# Designing a nanobody against a spirochaete rubrerythrin domain

A lysine stands out on the helical face of our target, the rubrerythrin diiron-binding domain-containing protein of a Spirochaetota bacterium. In the starting model, several nanobody side chains gather around it. Every structure and binding effect discussed here is inferred by computation, not observed.

Target: MSKPFRKILVKLILEKAIMFEENSYRFYESALSMTASGDAADLLNKLLAAELRHRLKLEEIQNTGELETKTAYISGRDKPDQDEELDMISRGWPVLNPRSSREEILEVALAREKSACSFYNNLYEKSRIKIAEELFGMLAREESEHVIWISEVINGITR

Starting nanobody: QVQLQESGGGLVQAGGSLRLSCAVSGINLSKMNMYWYRQAPGKQRELVAIINFKQPPRYADSAKGRFTISRDNTKNTVYLQMDNLKPEDTAVYYCNADNNGDDYWGQGTQVTVSS

Backbone model:
Amino acid sequence: MSKPFRKILVKLILEKAIMFEENSYRFYESALSMTASGDAADLLNKLLAAELRHRLKLEEIQNTGELETKTAYISGRDKPDQDEELDMISRGWPVLNPRSSREEILEVALAREKSACSFYNNLYEKSRIKIAEELFGMLAREESEHVIWISEVINGITR
Amino acid sequence: QVQLQESGGGLVQAGGSLRLSCAVSGINLSKMNMYWYRQAPGKQRELVAIINFKQPPRYADSAKGRFTISRDNTKNTVYLQMDNLKPEDTAVYYCNADNNGDDYWGQGTQVTVSS
Repeated sequence: MSKPFRKILVKLILEKAIMFEENSYRFYESALSMTASGDAADLLNKLLAAELRHRLKLEEIQNTGELETKTAYISGRDKPDQDEELDMISRGWPVLNPRSSREEILEVALAREKSACSFYNNLYEKSRIKIAEELFGMLAREESEHVIWISEVINGITR
Repeated sequence: QVQLQESGGGLVQAGGSLRLSCAVSGINLSKMNMYWYRQAPGKQRELVAIINFKQPPRYADSAKGRFTISRDNTKNTVYLQMDNLKPEDTAVYYCNADNNGDDYWGQGTQVTVSS
């Protein structure tokens, strides 16, 4: 007999994803305001634009209503994996201030994008609805590209 | 308790190949985003490759075309096949995993490429 799955309303997952993208946008907006022109500023502009595109795509799908009434199933293990993943969206990240160094800003950015990768990858792994699978797979893929972008700037490999 | 154990490093002549392994215990590999990093003497740690669930691998420019990351979920193991090695590939190679902000590192394995 298979283990029972806990139901989650996909609407709630989508709302949390939109909140995550808004928080990331605000992080990059703040980081950019503290960063002199150069490779780090160029990177932060790209990331800011990418997070806006992610939010707009999520909002577009939310507005169609295609996912809002759907129910997704997740593992019925001792802990609900989905709740832990949603809690990671709200995780307290280090707070930047005007004295934050370029290195501090980039390392927090890297940690946030690695976490975003994990979040969307786990949603992708657990998706049982084609449109959700395609959406979260795409977002996971794009967040992994952001990890590459940030890593290259940290190591001075930008073009 | 999550543990990552690298192996397969060693001394190799330029142009040669090595295959690194990262055995993962304490958690299912499918829940982890898996990374290979390297750190040469006097340099910052550098990302080499990324592998996530059901997605194409990603590579840093220094690795593209020469290195291949792969995974075997039945062995809970991630691999880095390194071909056409160059002296500048000399570094300690680290396996790294991330699960929703929980960040895990192996102890590293030394790769030395002689000219």

Numbering runs sequentially along each chain and follows no antibody scheme. The lysine is target Lys114, met by binder Tyr35, Asn96, Asp98 and Asp103. Each mutant is built on the best design so far and compared with it, and mutations always belong to the binder.

## Gly101→Leu

Gly101→Leu ranks far lower. This CDR3 glycine only grazes target Met88, Arg91 and Ser115, and the mutant has no reliable modelled pose. The loop may need glycine's small size or backbone freedom.

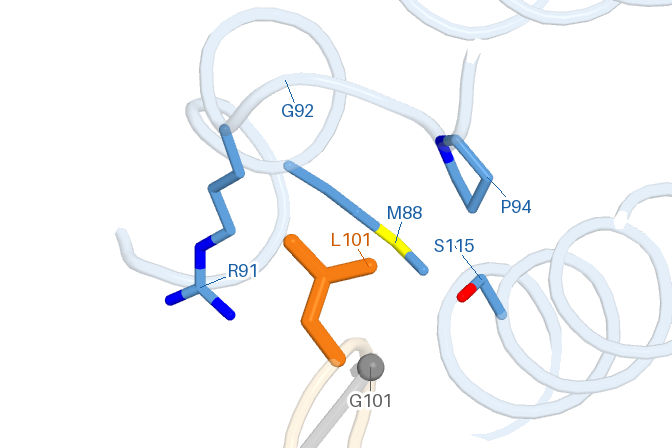
Gly101→Leu near Met88, Arg91 and Ser115, with the old side chain gray, the new one orange and target residues blue. Only one of the repeated predictions is pictured each time, with dashes for its possible hydrogen bonds; the text goes by what most predictions agree on, which may be fewer bonds.

## Asn33→Ala and Tyr35→Leu

With Asn33→Ala and Tyr35→Leu, the nanobody is expected to be a much weaker binder. In CDR1, Asn33 hydrogen-bonds to target Ser118 and Tyr35 lies against target Lys114. The replacements remove a polar group and an aromatic ring, and either loss could explain why no dependable pose emerges.

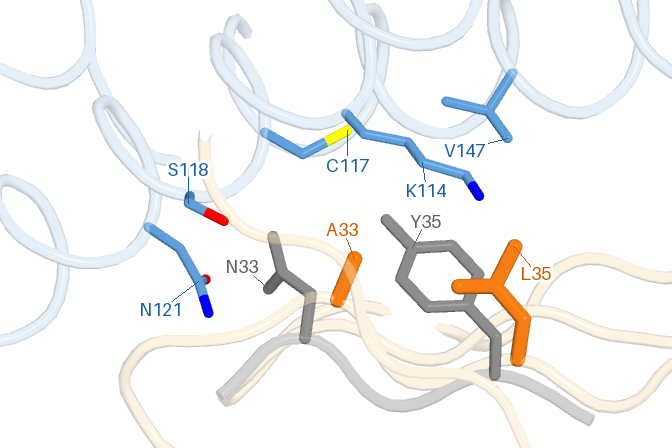
Asn33→Ala and Tyr35→Leu beside target Lys114, Ser118 and Asn121.

## Gly101→Asp and Asp103→Glu

The CDR3 pair Gly101→Asp and Asp103→Glu ranks much lower. Asp103 forms a salt bridge with target Lys114, and glutamate keeps the charge but lengthens the reach. The mutant's placement is uncertain, and losing the glycine might alone account for the result.

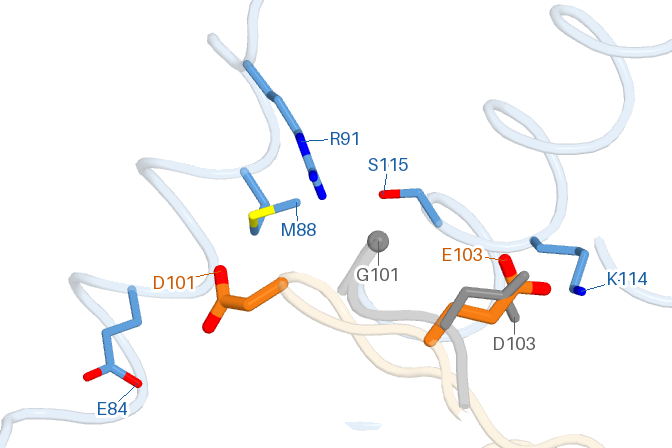
Gly101→Asp and Asp103→Glu, overlaid on the earlier pose near target Met88, Arg91 and Lys114.

## Lys54→Gly and Arg58→Gly

Lys54→Gly with Arg58→Gly gives a far weaker predicted binder, lacking a credible pose. In CDR2, Lys54 rests on target Tyr124. Arg58 lies against target Ile148 and pairs with Glu145, though it sits near the like charge of Arg141. Glycines supply none of this packing and may also loosen the loop.

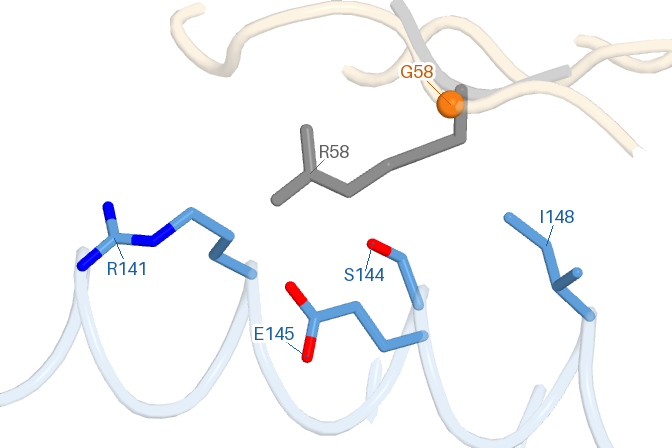
Arg58→Gly beside target Arg141, Glu145 and Ile148.

## Lys54→Glu

On its own, Lys54→Glu ranks far lower. It reverses the charge and shortens the hydrocarbon chain available to cover target Tyr124. Either could matter, and the model is too uncertain to show new contacts.

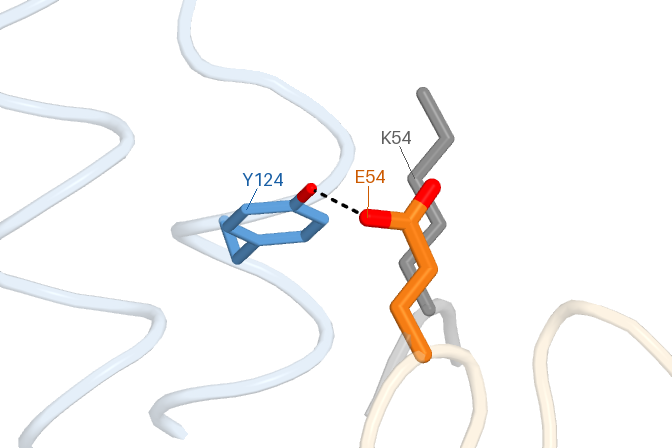
Lys54→Glu next to target Tyr124.

## Ile50→Val and Gln55→Asp

Combining Ile50→Val and Gln55→Asp in CDR2 drops the ranking sharply. Ile50 nestles against target Val147 and Ile148, while Gln55 hydrogen-bonds to the backbone of target Gly137. Both replacements are shorter and might fall short of these partners, but there is no trustworthy pose to check.

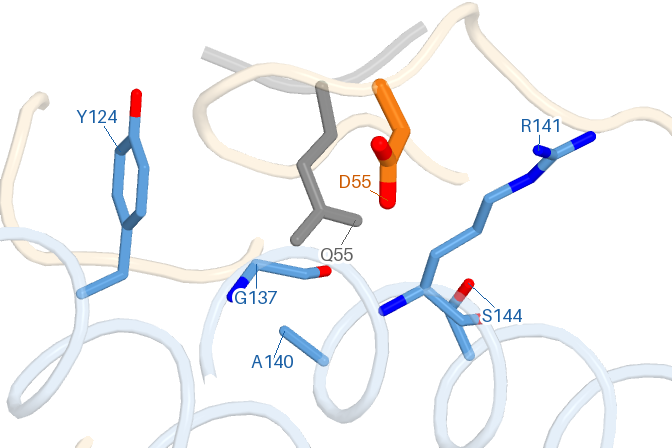
Gln55→Asp near target Gly137, Ala140 and Arg141.

## Asp102→Gly

Asp102→Gly is expected to bind much more weakly. This CDR3 aspartate only brushes target Arg91, yet the mutant cannot be placed reliably. So light a contact does not explain the loss, although charge attraction or loop shape might.

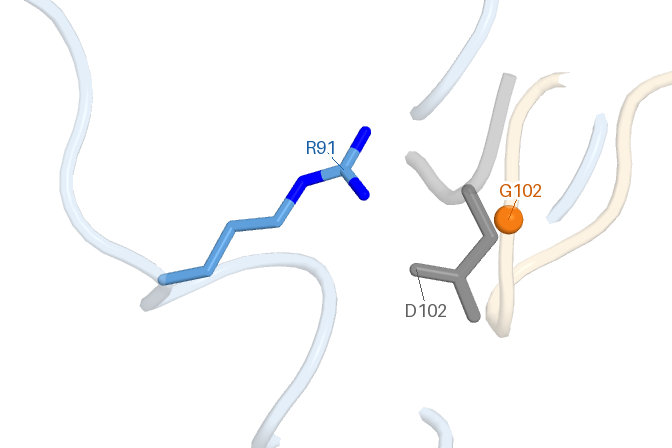
Asp102→Gly next to target Arg91.

## Lys54→Gln

Lys54→Gln also ranks far lower, with no convincing pose. Glutamine is neutral, so an added negative charge cannot be the whole explanation at this position. The results suggest that lysine's length, positive charge or both suit the ring of target Tyr124.

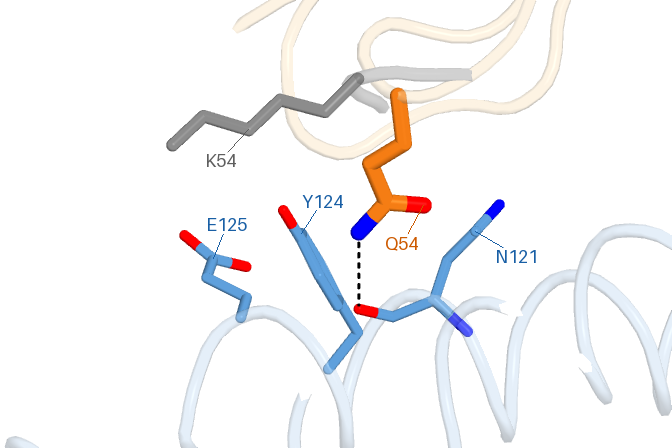
Lys54→Gln near target Asn121, Tyr124 and Glu125.

## Ile50→Thr and Gly101→Asp

A much weaker binder is predicted for Ile50→Thr with Gly101→Asp. Threonine brings a hydroxyl to a position facing the nonpolar target residues Val147 and Ile148. However, the CDR3 glycine is lost too, and the unresolved pose leaves the cause open.

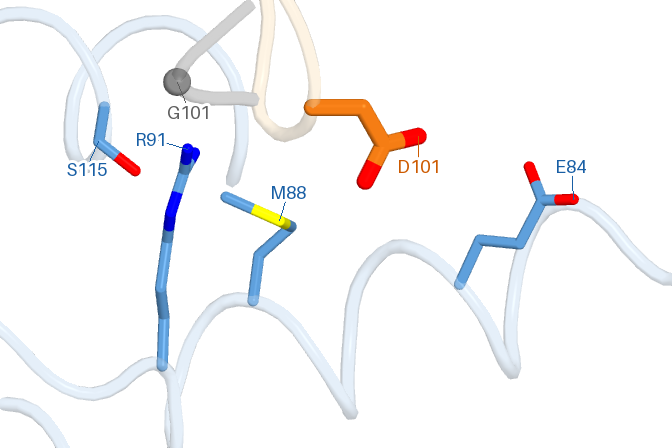
Gly101→Asp, overlaid on the earlier pose near target Glu84, Met88 and Arg91.

## Asn52→Asp

Asn52→Asp ranks much lower and leaves the binding arrangement uncertain. In CDR2, Asn52 lightly touches target Cys117, Asn121 and Ser144. Aspartate has nearly the same shape, so the likely problem is its negative charge or the loss of a hydrogen-bond donor.

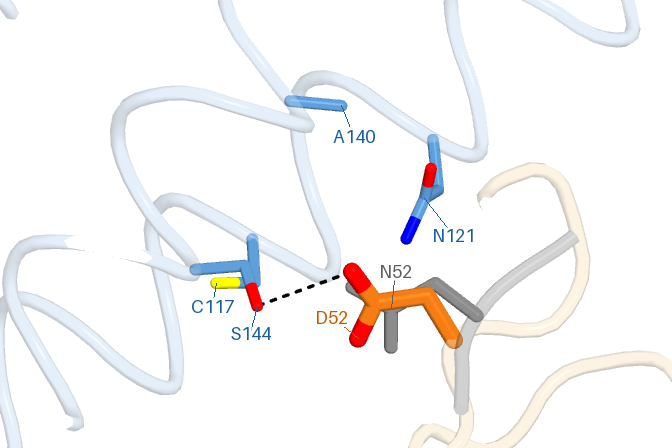
Asn52→Asp among target Cys117, Asn121 and Ser144.

## Tyr35→Pro and Arg58→His

Together, Tyr35→Pro and Arg58→His rank far lower, without a dependable pose. Proline removes the ring that lies against target Lys114 and may distort the binder's strand. Histidine is unlikely to preserve the salt bridge to target Glu145, but its own effect cannot be separated out.

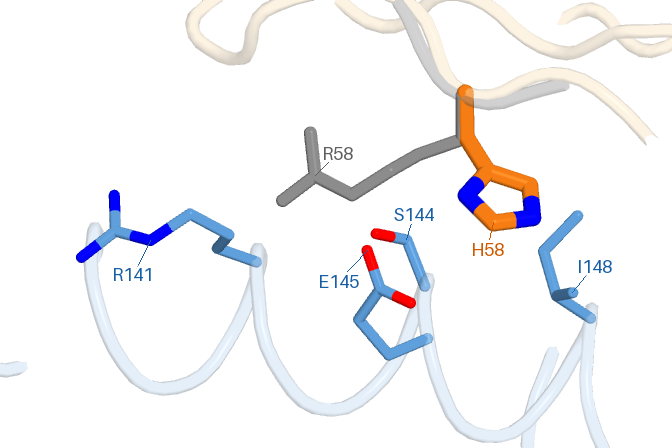
Arg58→His, overlaid on the earlier pose near target Arg141, Glu145 and Ile148.

## Phe53→Tyr and Gly101→Asp

Phe53→Tyr plus Gly101→Asp is expected to be a far weaker binder and cannot be positioned with confidence. Phe53, in CDR2, leans on target Tyr124 and Glu125, and tyrosine adds only a hydroxyl. Every mutant so far that replaces Gly101 fares badly, so we learn little about tyrosine here.

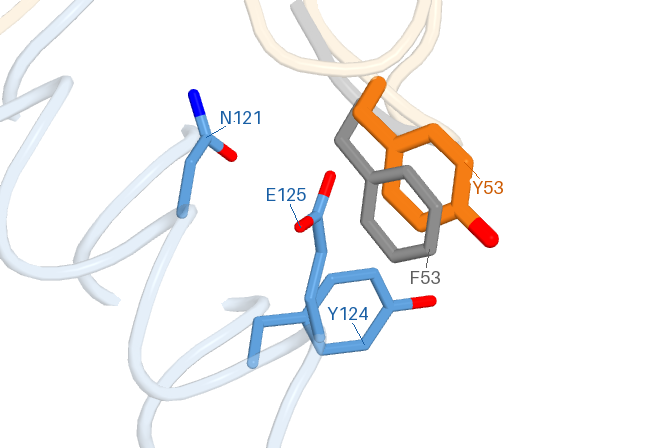
Phe53→Tyr beside target Asn121, Tyr124 and Glu125.

## Asn33→Asp

The single mutation Asn33→Asp ranks far lower. Asparagine can donate or accept in its hydrogen bond with target Ser118, whereas charged aspartate only accepts and is costlier to bury. With no reliable pose, a preference for the neutral amide remains an inference.

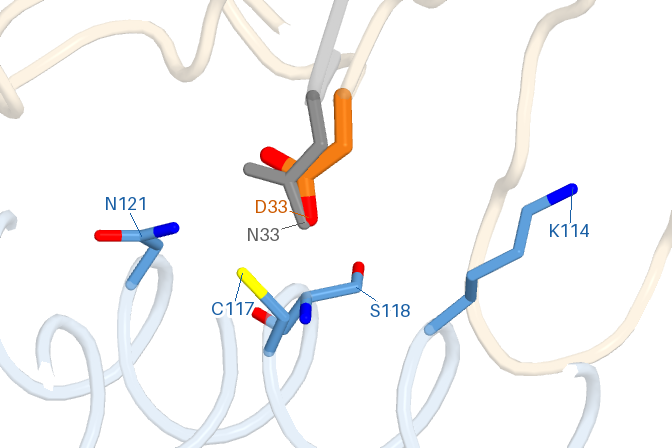
Asn33→Asp near target Lys114, Ser118 and Asn121.

## Lys31→Arg and Asn100→Val

Lys31→Arg with Asn100→Val falls much lower in the ranking, and its pose is unclear. Lys31, in CDR1, just reaches target Asn122. Asn100, in CDR3, hydrogen-bonds to that residue, lies against target Met88 and bonds through its backbone to Arg91 and Ser118. Short, branched valine may fit poorly, though the arginine could equally be responsible.

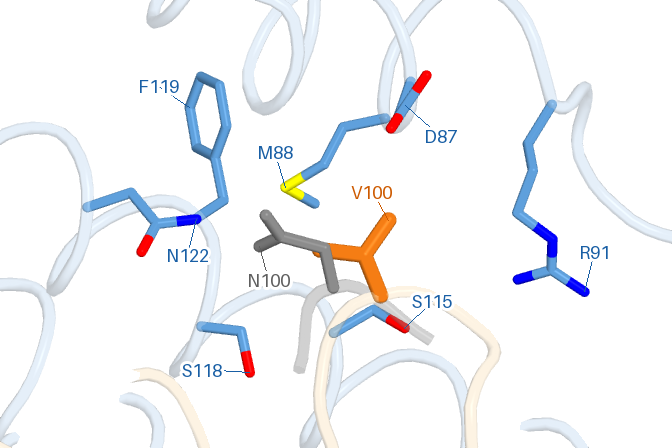
Asn100→Val among target Met88, Arg91, Ser118 and Asn122.

## Asn99→Met

Asn99→Met ranks lower. In CDR3, Asn99 skims target Ser118 and Asn122, while methionine skims only Ser118. The neighbouring binder Asn100 also loses its hydrogen bond to Asn122, so the mutation appears to disturb the loop without adding useful packing. The starting nanobody remains the best design so far.

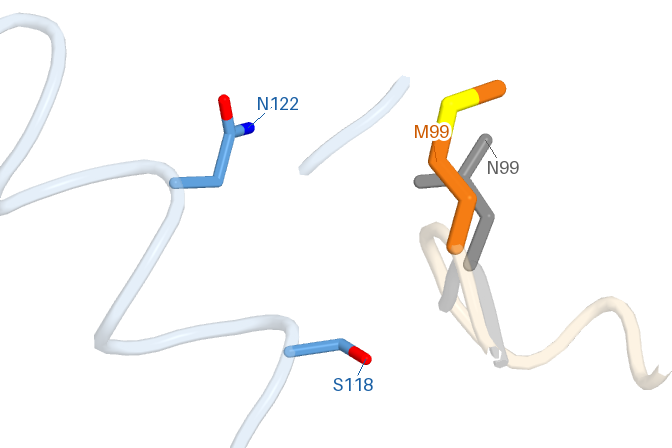
Asn99→Met beside target Ser118 and Asn122.

## Tyr59→Gly and Asn100→Met

Tyr59→Gly with Asn100→Met is expected to be a stronger binder and becomes the best design so far. Tyr59, in CDR2, only grazes target Ile148, and glycine makes no lasting contact. Met100 trades asparagine's hydrogen bonds for broad packing against target Glu84, Met88, Ser118, Phe119 and Asn122. A long, flexible, nonpolar side chain plausibly suits this partly hydrophobic patch, though neither mutation is tested alone.

Elsewhere, binder Tyr37 gains a hydrogen bond to target Lys114, and Phe53 settles against target Asn121. Binder Asn33 loses its bond to Ser118, and Leu47 its contact with Ile148.

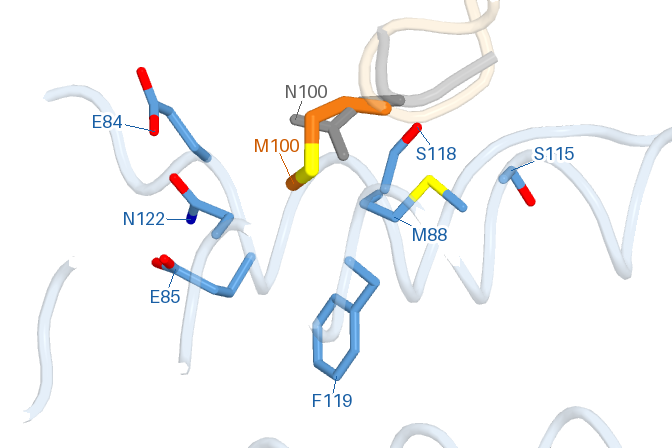
Asn100→Met among target Glu84, Met88, Phe119 and Asn122.

## Arg58→Tyr

Added to that design, Arg58→Tyr ranks far higher and is carried forward. Tyrosine gives up the salt bridge to target Glu145 but keeps the packing on Ile148, while binder Gln55 gains a hydrogen bond to the backbone of target Ala140. A broad ring may cover isoleucine better than a flexible, charged chain does. The earlier glycine and histidine offer less nonpolar surface, but both came with other mutations.

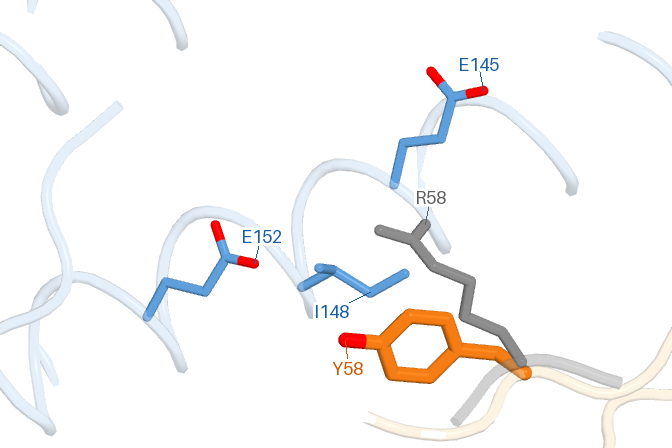
Arg58→Tyr beside target Glu145, Ile148 and Glu152.

## Asn52→Arg and Gln55→His

Asn52→Arg and Gln55→His together give a stronger predicted binder, and both are kept. By now Asn52 hydrogen-bonds to target Ser144. Arginine retains that bond and adds a salt bridge to Glu145, despite approaching the positive Arg141. The acidic partner may also help explain why aspartate fares poorly here.

His55 keeps glutamine's packing on target Arg141, moves the backbone hydrogen bond from Ala140 to Gly137, and lies against that glycine. Binder Lys31 gains a bond to target Asn122, Asp98 switches its bond from Ser118 to Ser115, and Gly101 loses a backbone bond to Arg91. We cannot divide the credit between the mutations.

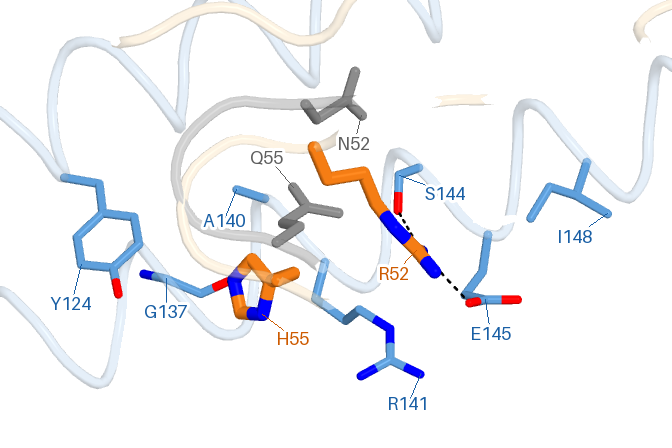
Asn52→Arg and Gln55→His near target Gly137, Arg141, Ser144 and Glu145.

## The resulting design

The best design overall carries Asn52→Arg, Gln55→His, Arg58→Tyr, Tyr59→Gly and Asn100→Met. It ranks far higher than the start, and its interface is predicted with confidence.

Final nanobody: QVQLQESGGGLVQAGGSLRLSCAVSGINLSKMNMYWYRQAPGKQRELVAIIRFKHPPYGADSAKGRFTISRDNTKNTVYLQMDNLKPEDTAVYYCNADNMGDDYWGQGTQVTVSS

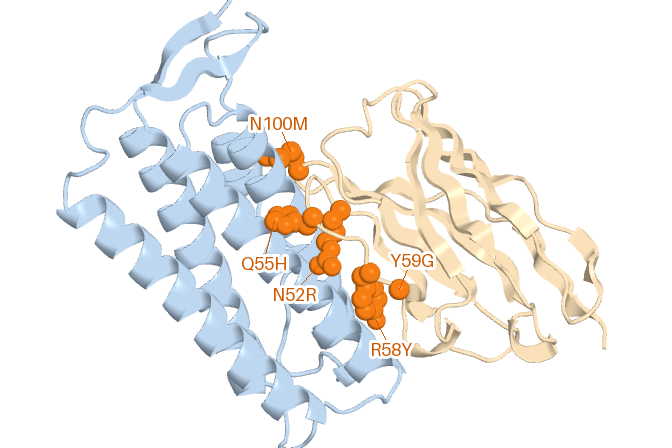
The whole final complex, with the target pale blue, the binder pale orange and side chains that differ from the start as orange spheres.

## What this target wants

The predictions favor surrounding target Lys114 with aromatic packing and hydrogen-bond partners, supplied by binder Tyr35, Tyr37, Asn96 and Asp98. Target Ile148 is best met by nonpolar surface from Ile50 and especially Tyr58, while target Tyr124 takes Phe53 and Lys54.

With support only from paired mutations, they also favor a long nonpolar side chain at binder position 100, against target Met88 and Phe119. The same caution applies to arginine at 52, reaching target Ser144 and Glu145, and histidine at 55, beside target Gly137 and Arg141.

The models disfavor acidic residues at binder positions 33, 52 and 54, glutamine at 54 and methionine at 99. They also argue against replacing Gly101 or stripping the side chain from Asp102, which ends up in a salt bridge with target Arg91. Both look marginal in the starting model, so a light contact does not mean a position is free to change.